A phenylalanine sits in a loop of the target, geranylgeranyl transferase type II subunit beta from Planctomycetota, offering an aromatic surface in a site otherwise rich in arginines and acidic residues. The binder is a 64-residue minibinder with three helices. No binding measurements enter this account: every structure and every outcome is predicted.

Target sequence: MHDSLEFGYLERLTIQLTAGAALLPDTLRERHAAYILRSQREDGGWGGREGSSDLYYTSFALRSLAILGELQGTVADNASRFLFSRTEHQESIIDLLSLIYGASLIEASTEAHPLASLSIDWKGRLSDLLHRLRRDDGGFARIEQANVGSTYQTFLVTICLELLEHPLPADDPAVAFLLKQRRDDGGFLEVRVAKRSGTNPTAAAIGALRTLNALEPEVASTAAEFLLDVQTDEGGFQANTRMPLPDLLSTFTACVTLWDLQRLDDADTFRAYRYGTSMEREAGGFAGFELDDSQDVEYTFYGLGLLSLLSPWIADSPL

Starting binder sequence: MTEKERIAKLLEEMEQKIEKLEEELKNNPDEDDEEELAVFKDHYNYFKDHPSNPIEFWYFMDEF

Computed backbone of the complex, before any changes:
Amino acid sequence: MHDSLEFGYLERLTIQLTAGAALLPDTLRERHAAYILRSQREDGGWGGREGSSDLYYTSFALRSLAILGELQGTVADNASRFLFSRTEHQESIIDLLSLIYGASLIEASTEAHPLASLSIDWKGRLSDLLHRLRRDDGGFARIEQANVGSTYQTFLVTICLELLEHPLPADDPAVAFLLKQRRDDGGFLEVRVAKRSGTNPTAAAIGALRTLNALEPEVASTAAEFLLDVQTDEGGFQANTRMPLPDLLSTFTACVTLWDLQRLDDADTFRAYRYGTSMEREAGGFAGFELDDSQDVEYTFYGLGLLSLLSPWIADSPL
Amino acid sequence: MTEKERIAKLLEEMEQKIEKLEEELKNNPDEDDEEELAVFKDHYNYFKDHPSNPIEFWYFMDEF
């Protein structure tokens, strides 16, 4: 068994998903790998359905290729050049996280070093930058102009600081902030002015509290119950109790969180797996929900991630 | 309805929410409403400039 103190949140997830991906049918893995590989742009990055390449979509492509065992050779060399070209002037926490984690995946799979041009103190400087987003409520804001913390942004800062080797302590004010986002249904608000708990902010809060070593059993238990309650008869999970349809982001993040809480057995994993396969596209890749006309590398990561996460549960089913 | 039409409709709904909050704030200053307005304006500007799958926008709109 690996020493869990050596692996952060994203590494632990990637290890689990890689192991599960190995159980998927070869033709499924090959189809989606082919989609991702041919979607690489001339600059070595990936983009969404519209617009140019960026760090956000590139990171999903890299994470997908990593769990499929396909992050090597020409595609990795091209991606390394793209990341190297983007080492300056990140605009957001998610772009910074995408750059840092994408680079770590390439370094784990190749001898390339996409961040080689950064100064020796870059981790400390970026840590200081992230701390400027702290707000009086103890959370971290989405942007410098916002007055309150965001649950999702607080999670992103938490795992980004972990990757930068400057983790927040267990008694950090973010713990109290996150607990105040909690509602009677066991779910968490994205921001204090939101009307209701959501699947994504609940997953983010649990991930953050877990990373901070501050997750109490009762908080974990009621969050798991909230997540289980948003699973639909079709197997997918809703973004909240009012959304009429499940979606692949909500389904992936709910299942990851239930897995991390050791409550995935309580979900209908067979129907969640079938929901995931129903989002596959024949040309490769995954769509985001029932009414989605297309696919992209972001939802392809959520789809591959979901099926990979669930595959050990499906392998034990009768049939 | 196409994905473009759904995105356009969602952006219109967000514009209406922003206008409503701006009008309410003129008459009744409120710290929570000011924060909500800031959140909506920031997301509106981002989503308008980066149209993508509408599910993230649906998720945002339903939380408020």

That phenylalanine is target Phe289, and binder Asn53, Ile55 and Trp58 initially rest against it. Every edit is to the binder, and each mutant is compared with its parent, the best design so far.

What is the expected effect on binding of arginine in place of Glu31? Probably little or none. Glu31, in helix 2, only grazes target Arg192, and the new arginine finds no steady partner. Reversing the charge seems to matter little when the side chain is so loosely engaged. The starting design remains the parent.

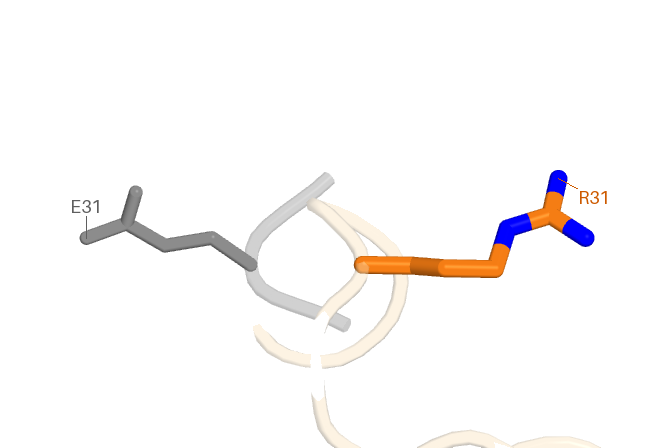
Arginine in place of Glu31, with the old binder laid onto the new pose, the old side chain gray and the new one orange; target residues, blue in close-ups, are too distant to be drawn. These views use one predicted model apiece and draw its polar contacts as dashes; a bond that most other predictions lack is treated as absent in the text.

Would the mutant with alanine in place of Asp42 bind better or less well than the parent? Less well, the prediction says. Asp42, in helix 2, forms a salt bridge with target Arg142 and lies against Ile143. The mutant cannot be placed reliably on the target, but a methyl group cannot pair with arginine, so the lost bridge is the likely cause. Asp42 stays.

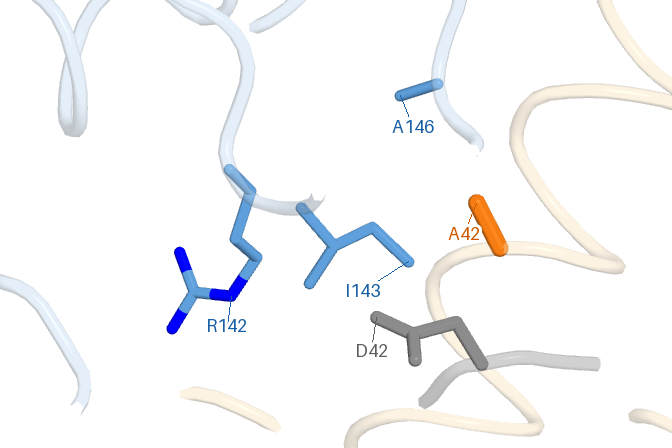
Alanine in place of Asp42, with target Arg142, Ile143 and Ala146.

Does aspartate in place of Glu35 strengthen the binder's hold? No, predicted binding stays roughly where it was. Glu35, in helix 2, rests against target Asn147 and Val148. The shorter aspartate keeps Val148 and trades Asn147 for a salt bridge with target Arg192. Gain and loss may cancel, and the edit is not kept.

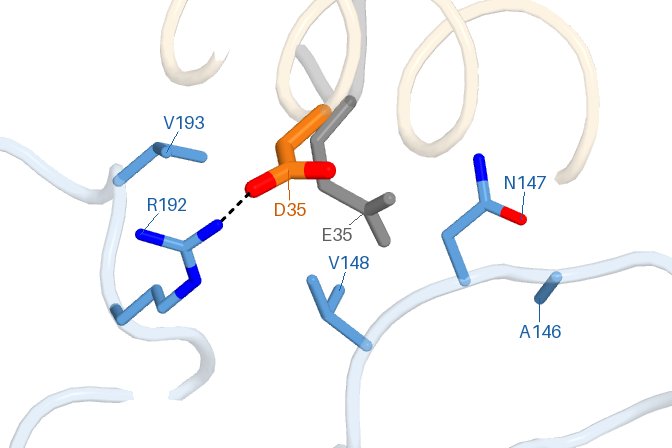
Aspartate in place of Glu35, with target Asn147, Val148, Arg192 and Val193.

Is the mutant with asparagine in place of Glu35 and aspartate in place of Tyr59 a stronger binder? No, it is predicted to be weaker. In the parent, Glu35 touches target Asn147 and Val148, while Tyr59, in helix 3, lies against target Gly198 and Ala239. The mutant's contacts are uncertain. Exchanging a broad ring for a small charged group could spoil the packing, though neither edit is tested alone. Both are dropped.

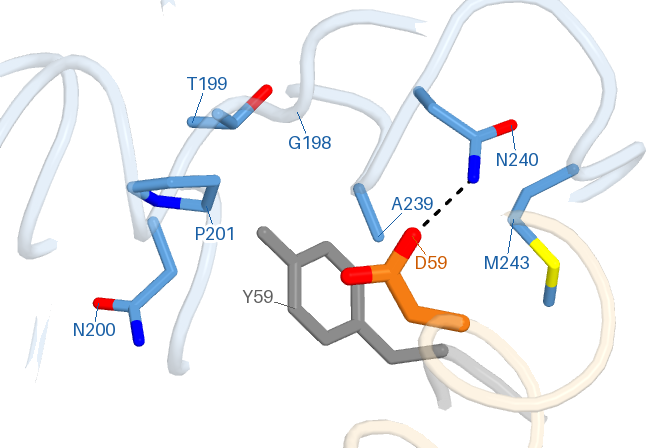
Aspartate in place of Tyr59, with target Gly198, Asn200, Ala239 and Met243.

With valine in place of Ile55, does the binder bind more or less avidly? Apparently neither; modelled binding looks unchanged. Both side chains reach from helix 3 to target Asp247 and Phe289. Valine is also branched and nonpolar, and the carbon it lacks seems dispensable here. The parent keeps isoleucine.

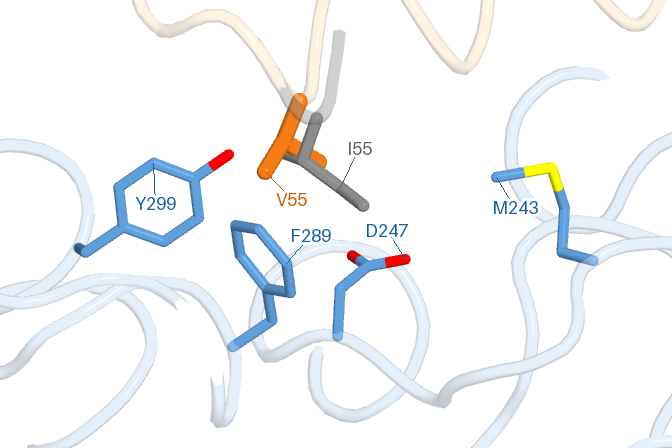
Valine in place of Ile55, with target Met243, Asp247, Phe289 and Tyr299.

Does lysine in place of Arg6 improve or worsen binding? Neither; the prediction is neutral. Arg6, in helix 1, just brushes target Leu291, and lysine makes no lasting contact. Binder Glu35 picks up a hydrogen bond to target Asn147, without evident benefit. The parent is unchanged.

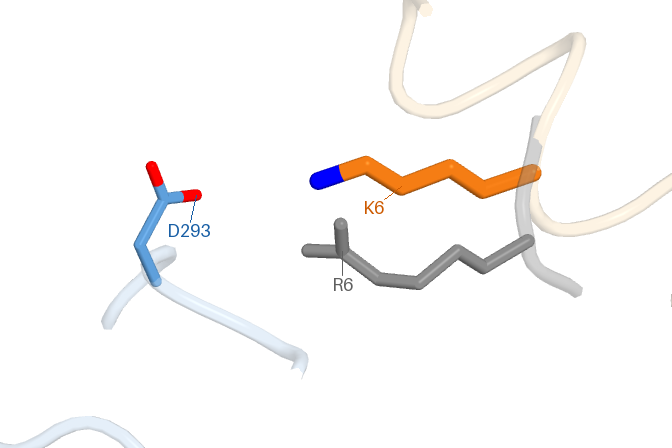
Lysine in place of Arg6, with target Asp293 and the old binder laid onto the new pose.

What is the expected effect of isoleucine in place of Glu35? Probably improved binding. Where glutamate lies against target Asn147 and Val148, isoleucine meets two target valines, Val148 and Val193. Binder Glu31 also gains a salt bridge with target Arg192. A branched hydrocarbon plausibly suits the valines better than either acid tried here. This mutant becomes the parent.

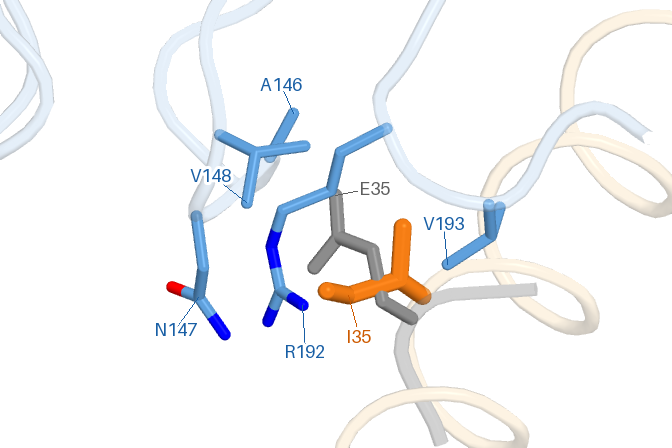
Isoleucine in place of Glu35, with target Asn147, Val148, Arg192 and Val193.

Would a mutant with proline in place of Asp32, glutamine in place of Ile35, histidine in place of Glu56 and glutamine in place of Asp62 bind less well than the parent? Yes, it is predicted to. In the parent, Asp32 pairs with target Arg192, Ile35 covers the valines, Glu56 hydrogen-bonds to target Tyr299, and Asp62 pairs with target Arg196 and Arg242. No dependable arrangement emerges for the mutant. Proline may disturb helix 2, and Gln35 gives up a nonpolar side chain, but the effects cannot be separated. None is kept.

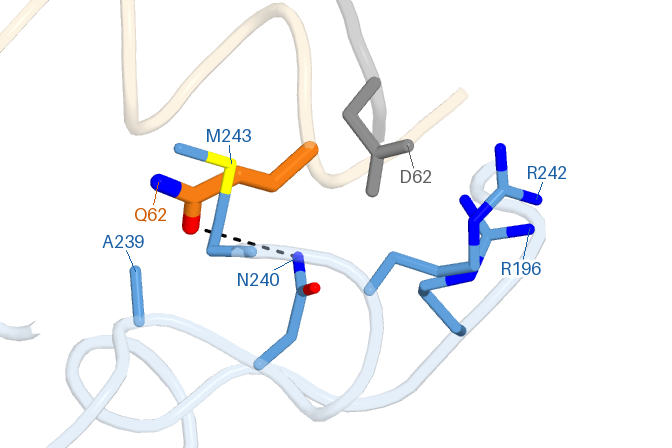
Glutamine in place of Asp62, with target Arg196, Asn240 and Arg242.

Do glutamine in place of Asp42, valine in place of Ile55, arginine in place of Glu56 and isoleucine in place of Phe64 strengthen the hold? No, predicted binding gets far weaker. How this mutant sits is unclear. It lacks the charge that pairs with target Arg142, as the alanine mutant does, and the terminal ring that covers target Val191, Val193 and Ala194. Val55 alone is neutral in the starting design, while the effect of Arg56, replacing an acid near target Glu298, is unknown. The parent stands.

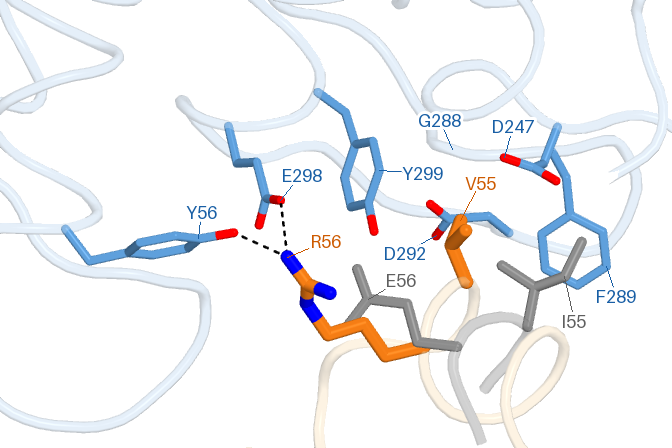
Valine in place of Ile55 and arginine in place of Glu56, with target Asp247, Phe289, Glu298 and Tyr299.

Is the mutant with aspartate in place of Glu31, phenylalanine in place of Asp32, methionine in place of Trp58 and glutamate in place of Asp62 a stronger binder? No, it is modelled as weaker. The parent's Glu31 and Asp32 both pair with target Arg192, Trp58 leans on target Phe289, and Asp62 pairs with target Arg196 and Arg242. Removing one acid, resizing two and losing the tryptophan ring could each contribute; without a trustworthy structure, the cause stays open. All four edits are discarded.

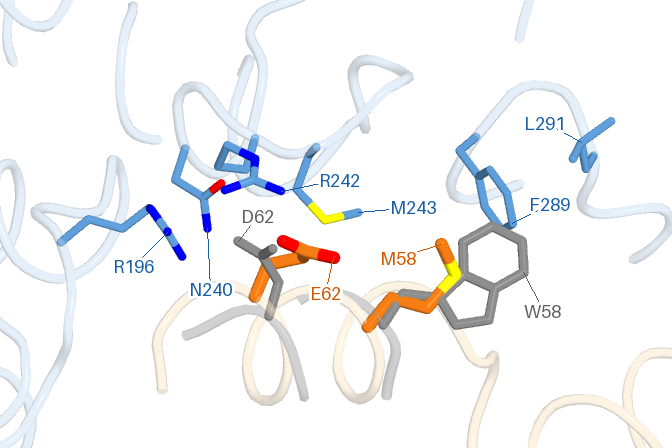
Glutamate in place of Asp62 and methionine in place of Trp58, with target Arg196, Arg242, Met243 and Phe289.

With serine in place of both Glu3 and Asp62, does the binder bind more or less avidly? More avidly, by prediction. Glu3, in helix 1, pairs with target Arg49 but lies near the like charge of target Asp292; Ser3 instead hydrogen-bonds to target Asp293. In helix 3, Ser62 gives up the salt bridges, keeps a backbone hydrogen bond to target Arg196 and a hydrogen bond to Asn240, and settles against Met243. Less repulsion and closer packing may outweigh the lost bridges, though neither serine can be credited alone. Both are carried forward.

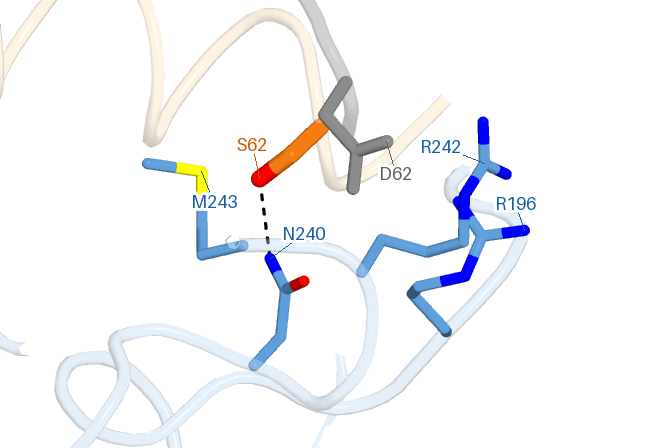
Serine in place of Asp62, with target Arg196, Asn240, Arg242 and Met243.

Do threonine in place of Asp33, arginine in place of Pro51, histidine in place of Glu56 and glutamine in place of Glu63 improve or worsen binding? They are predicted to improve it greatly. Position 33 has no steady contact before or after. In the loop preceding helix 3, Pro51 touches target Glu50, whereas Arg51 lies against target Tyr56. His56 turns an encounter between like charges into a hydrogen bond with target Glu298. Gln63 keeps the backbone hydrogen bond with target Lys195 and adds contact with Glu190.

Elsewhere, binder Tyr46 and His50 gain hydrogen bonds to target Ser92 and Glu91 respectively, while binder Asn53 loses one to target Asp292. Shedding negative charge beside target glutamates is a plausible explanation, but the gain belongs to the whole set; His56 also appears in an earlier, poorer mutant. All four edits enter the parent.

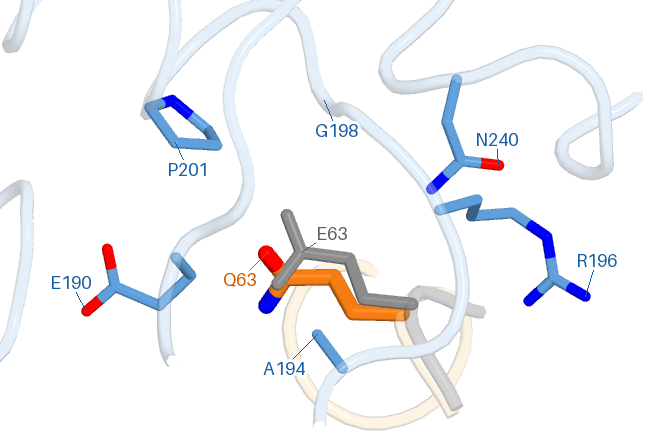
Glutamine in place of Glu63, with target Glu190, Ala194 and Arg196.

What is the expected effect of glutamate in place of Asp49? Probably unchanged binding. Neither acid at this helix 2 position holds a steady contact with the target, so the extra length presumably has nothing to act on. The parent retains Asp49.

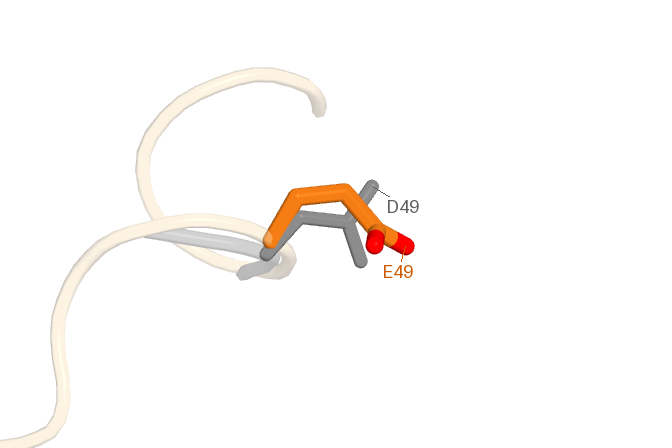
Glutamate in place of Asp49, with no target residue near enough to be drawn.

Would a mutant with tryptophan in place of Glu31, glutamine in place of Ala38, and arginine in place of both Asn53 and Tyr59 bind better or less well than the parent? Far less well, by prediction. Trp31 exchanges the salt bridge with target Arg192 for contact with Asn147. Ala38 hardly reaches the target, whereas Gln38 hydrogen-bonds to its backbone at Gln145 and Asn147. Arg53 keeps contact with target Arg49 and Tyr299 and pairs with Asp296 and Glu298, but puts a positive charge beside Arg49. Arg59 pairs with target Asp247, yet loses the tyrosine's contact with Asn200 and hydrogen bond to Ser250.

Binder Ser3 and Tyr46 also lose their hydrogen bonds, which in the parent go to target Arg49 and Ser92. The new salt bridges apparently fail to repay the repulsion and lost contacts. The parent stays.

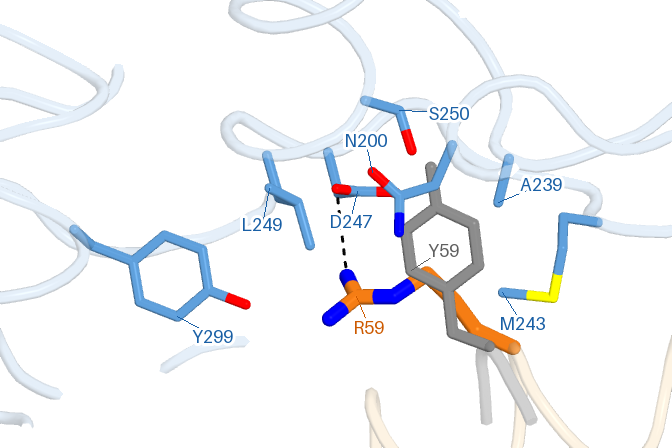
Arginine in place of Tyr59, with target Asn200, Ala239, Asp247, Leu249 and Ser250.

Do tyrosine in place of Ile35, valine in place of Ser52, tryptophan in place of Asn53 and lysine in place of His56 strengthen the hold? No, computed binding gets much weaker. In the parent's loop, Ser52 hydrogen-bonds to the backbone of target Arg49, and Asn53 fits against Arg49 and Tyr299. Valine has no hydroxyl, and tryptophan may be too bulky. The other edits alter the partners of the target's two valines and Glu298. With the mutant's placement uncertain, these remain possible causes. None of the edits is retained.

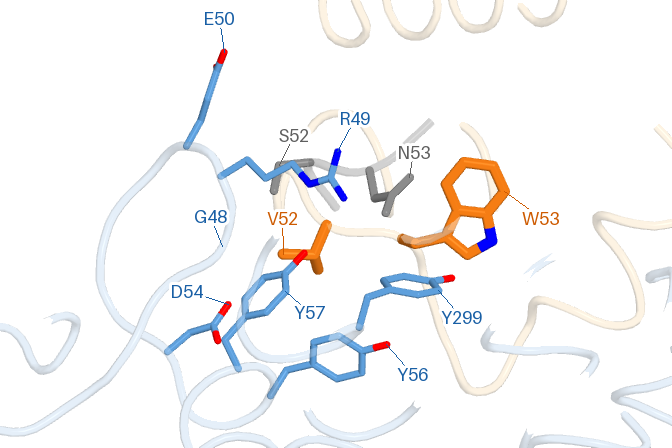
Tryptophan in place of Asn53 and valine in place of Ser52, laid onto the parent's pose, with target Arg49, Glu50, Tyr57 and Tyr299.

Is the mutant with histidine in place of Arg51 a stronger binder? No, it is expected to be weaker. Both residues lie against target Tyr56, but with histidine, binder Tyr46 loses its hydrogen bond and packing with target Ser92. The longer, positively charged arginine may suit the aromatic ring better and steady the neighbouring interface, although the local contacts alone do not explain the difference. Arg51 stays.

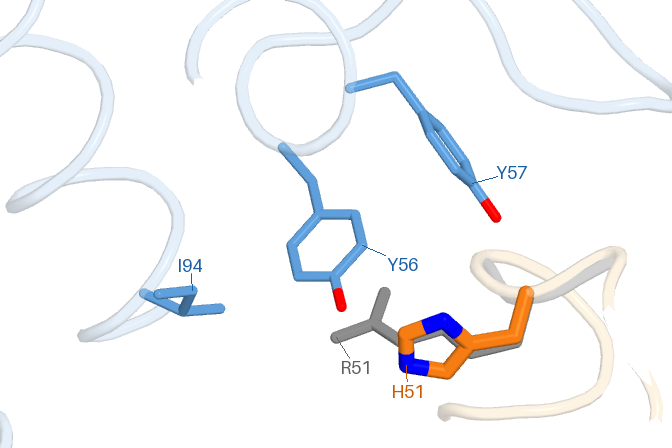
Histidine in place of Arg51, with target Tyr56, Tyr57 and Ile94.

The best design overall carries Ser3, Thr33, Ile35, Arg51, His56, Ser62 and Gln63. It is predicted to bind far better than the start, with a confidently modelled interface.

Final binder sequence: MTSKERIAKLLEEMEQKIEKLEEELKNNPDEDTEIELAVFKDHYNYFKDHRSNPIHFWYFMSQF

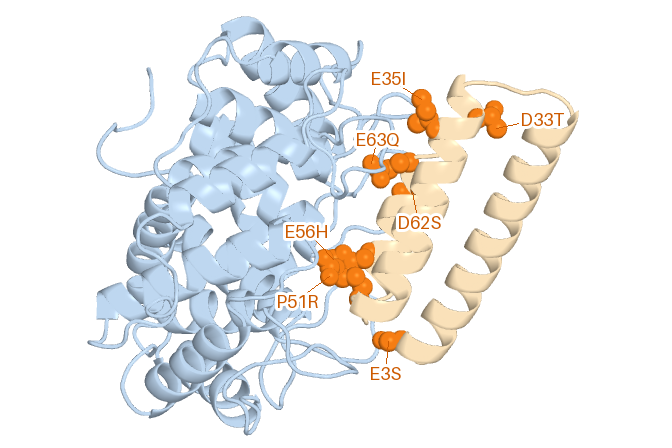
The whole final complex, with the target pale blue, the binder pale orange and the side chains that differ from the start as orange spheres.

Along helix 2, the predictions favor a branched nonpolar residue at binder position 35, against target Val148 and Val193, and an acid at 42, facing target Arg142. In the following loop they favor arginine over histidine at 51, on target Tyr56. Single edits support these three choices.

Combined edits and modelled contacts suggest the rest: acids at binder positions 31 and 32 for target Arg192, small polar residues at 52, 53 and 62, and polar, nonacidic ones at 3, 56 and 63, near target acids. Nonpolar packing comes from isoleucine or valine at 55 and tryptophan at 58 on target Phe289, tyrosine at 59 on target Ala239 and Leu249, and phenylalanine at 64 on target Val191 and Val193. The predictions argue against removing the acid at 42 and, less certainly, against crowding the loop at 52 and 53 or trading the ring at 59 for a charge, even when that adds a salt bridge.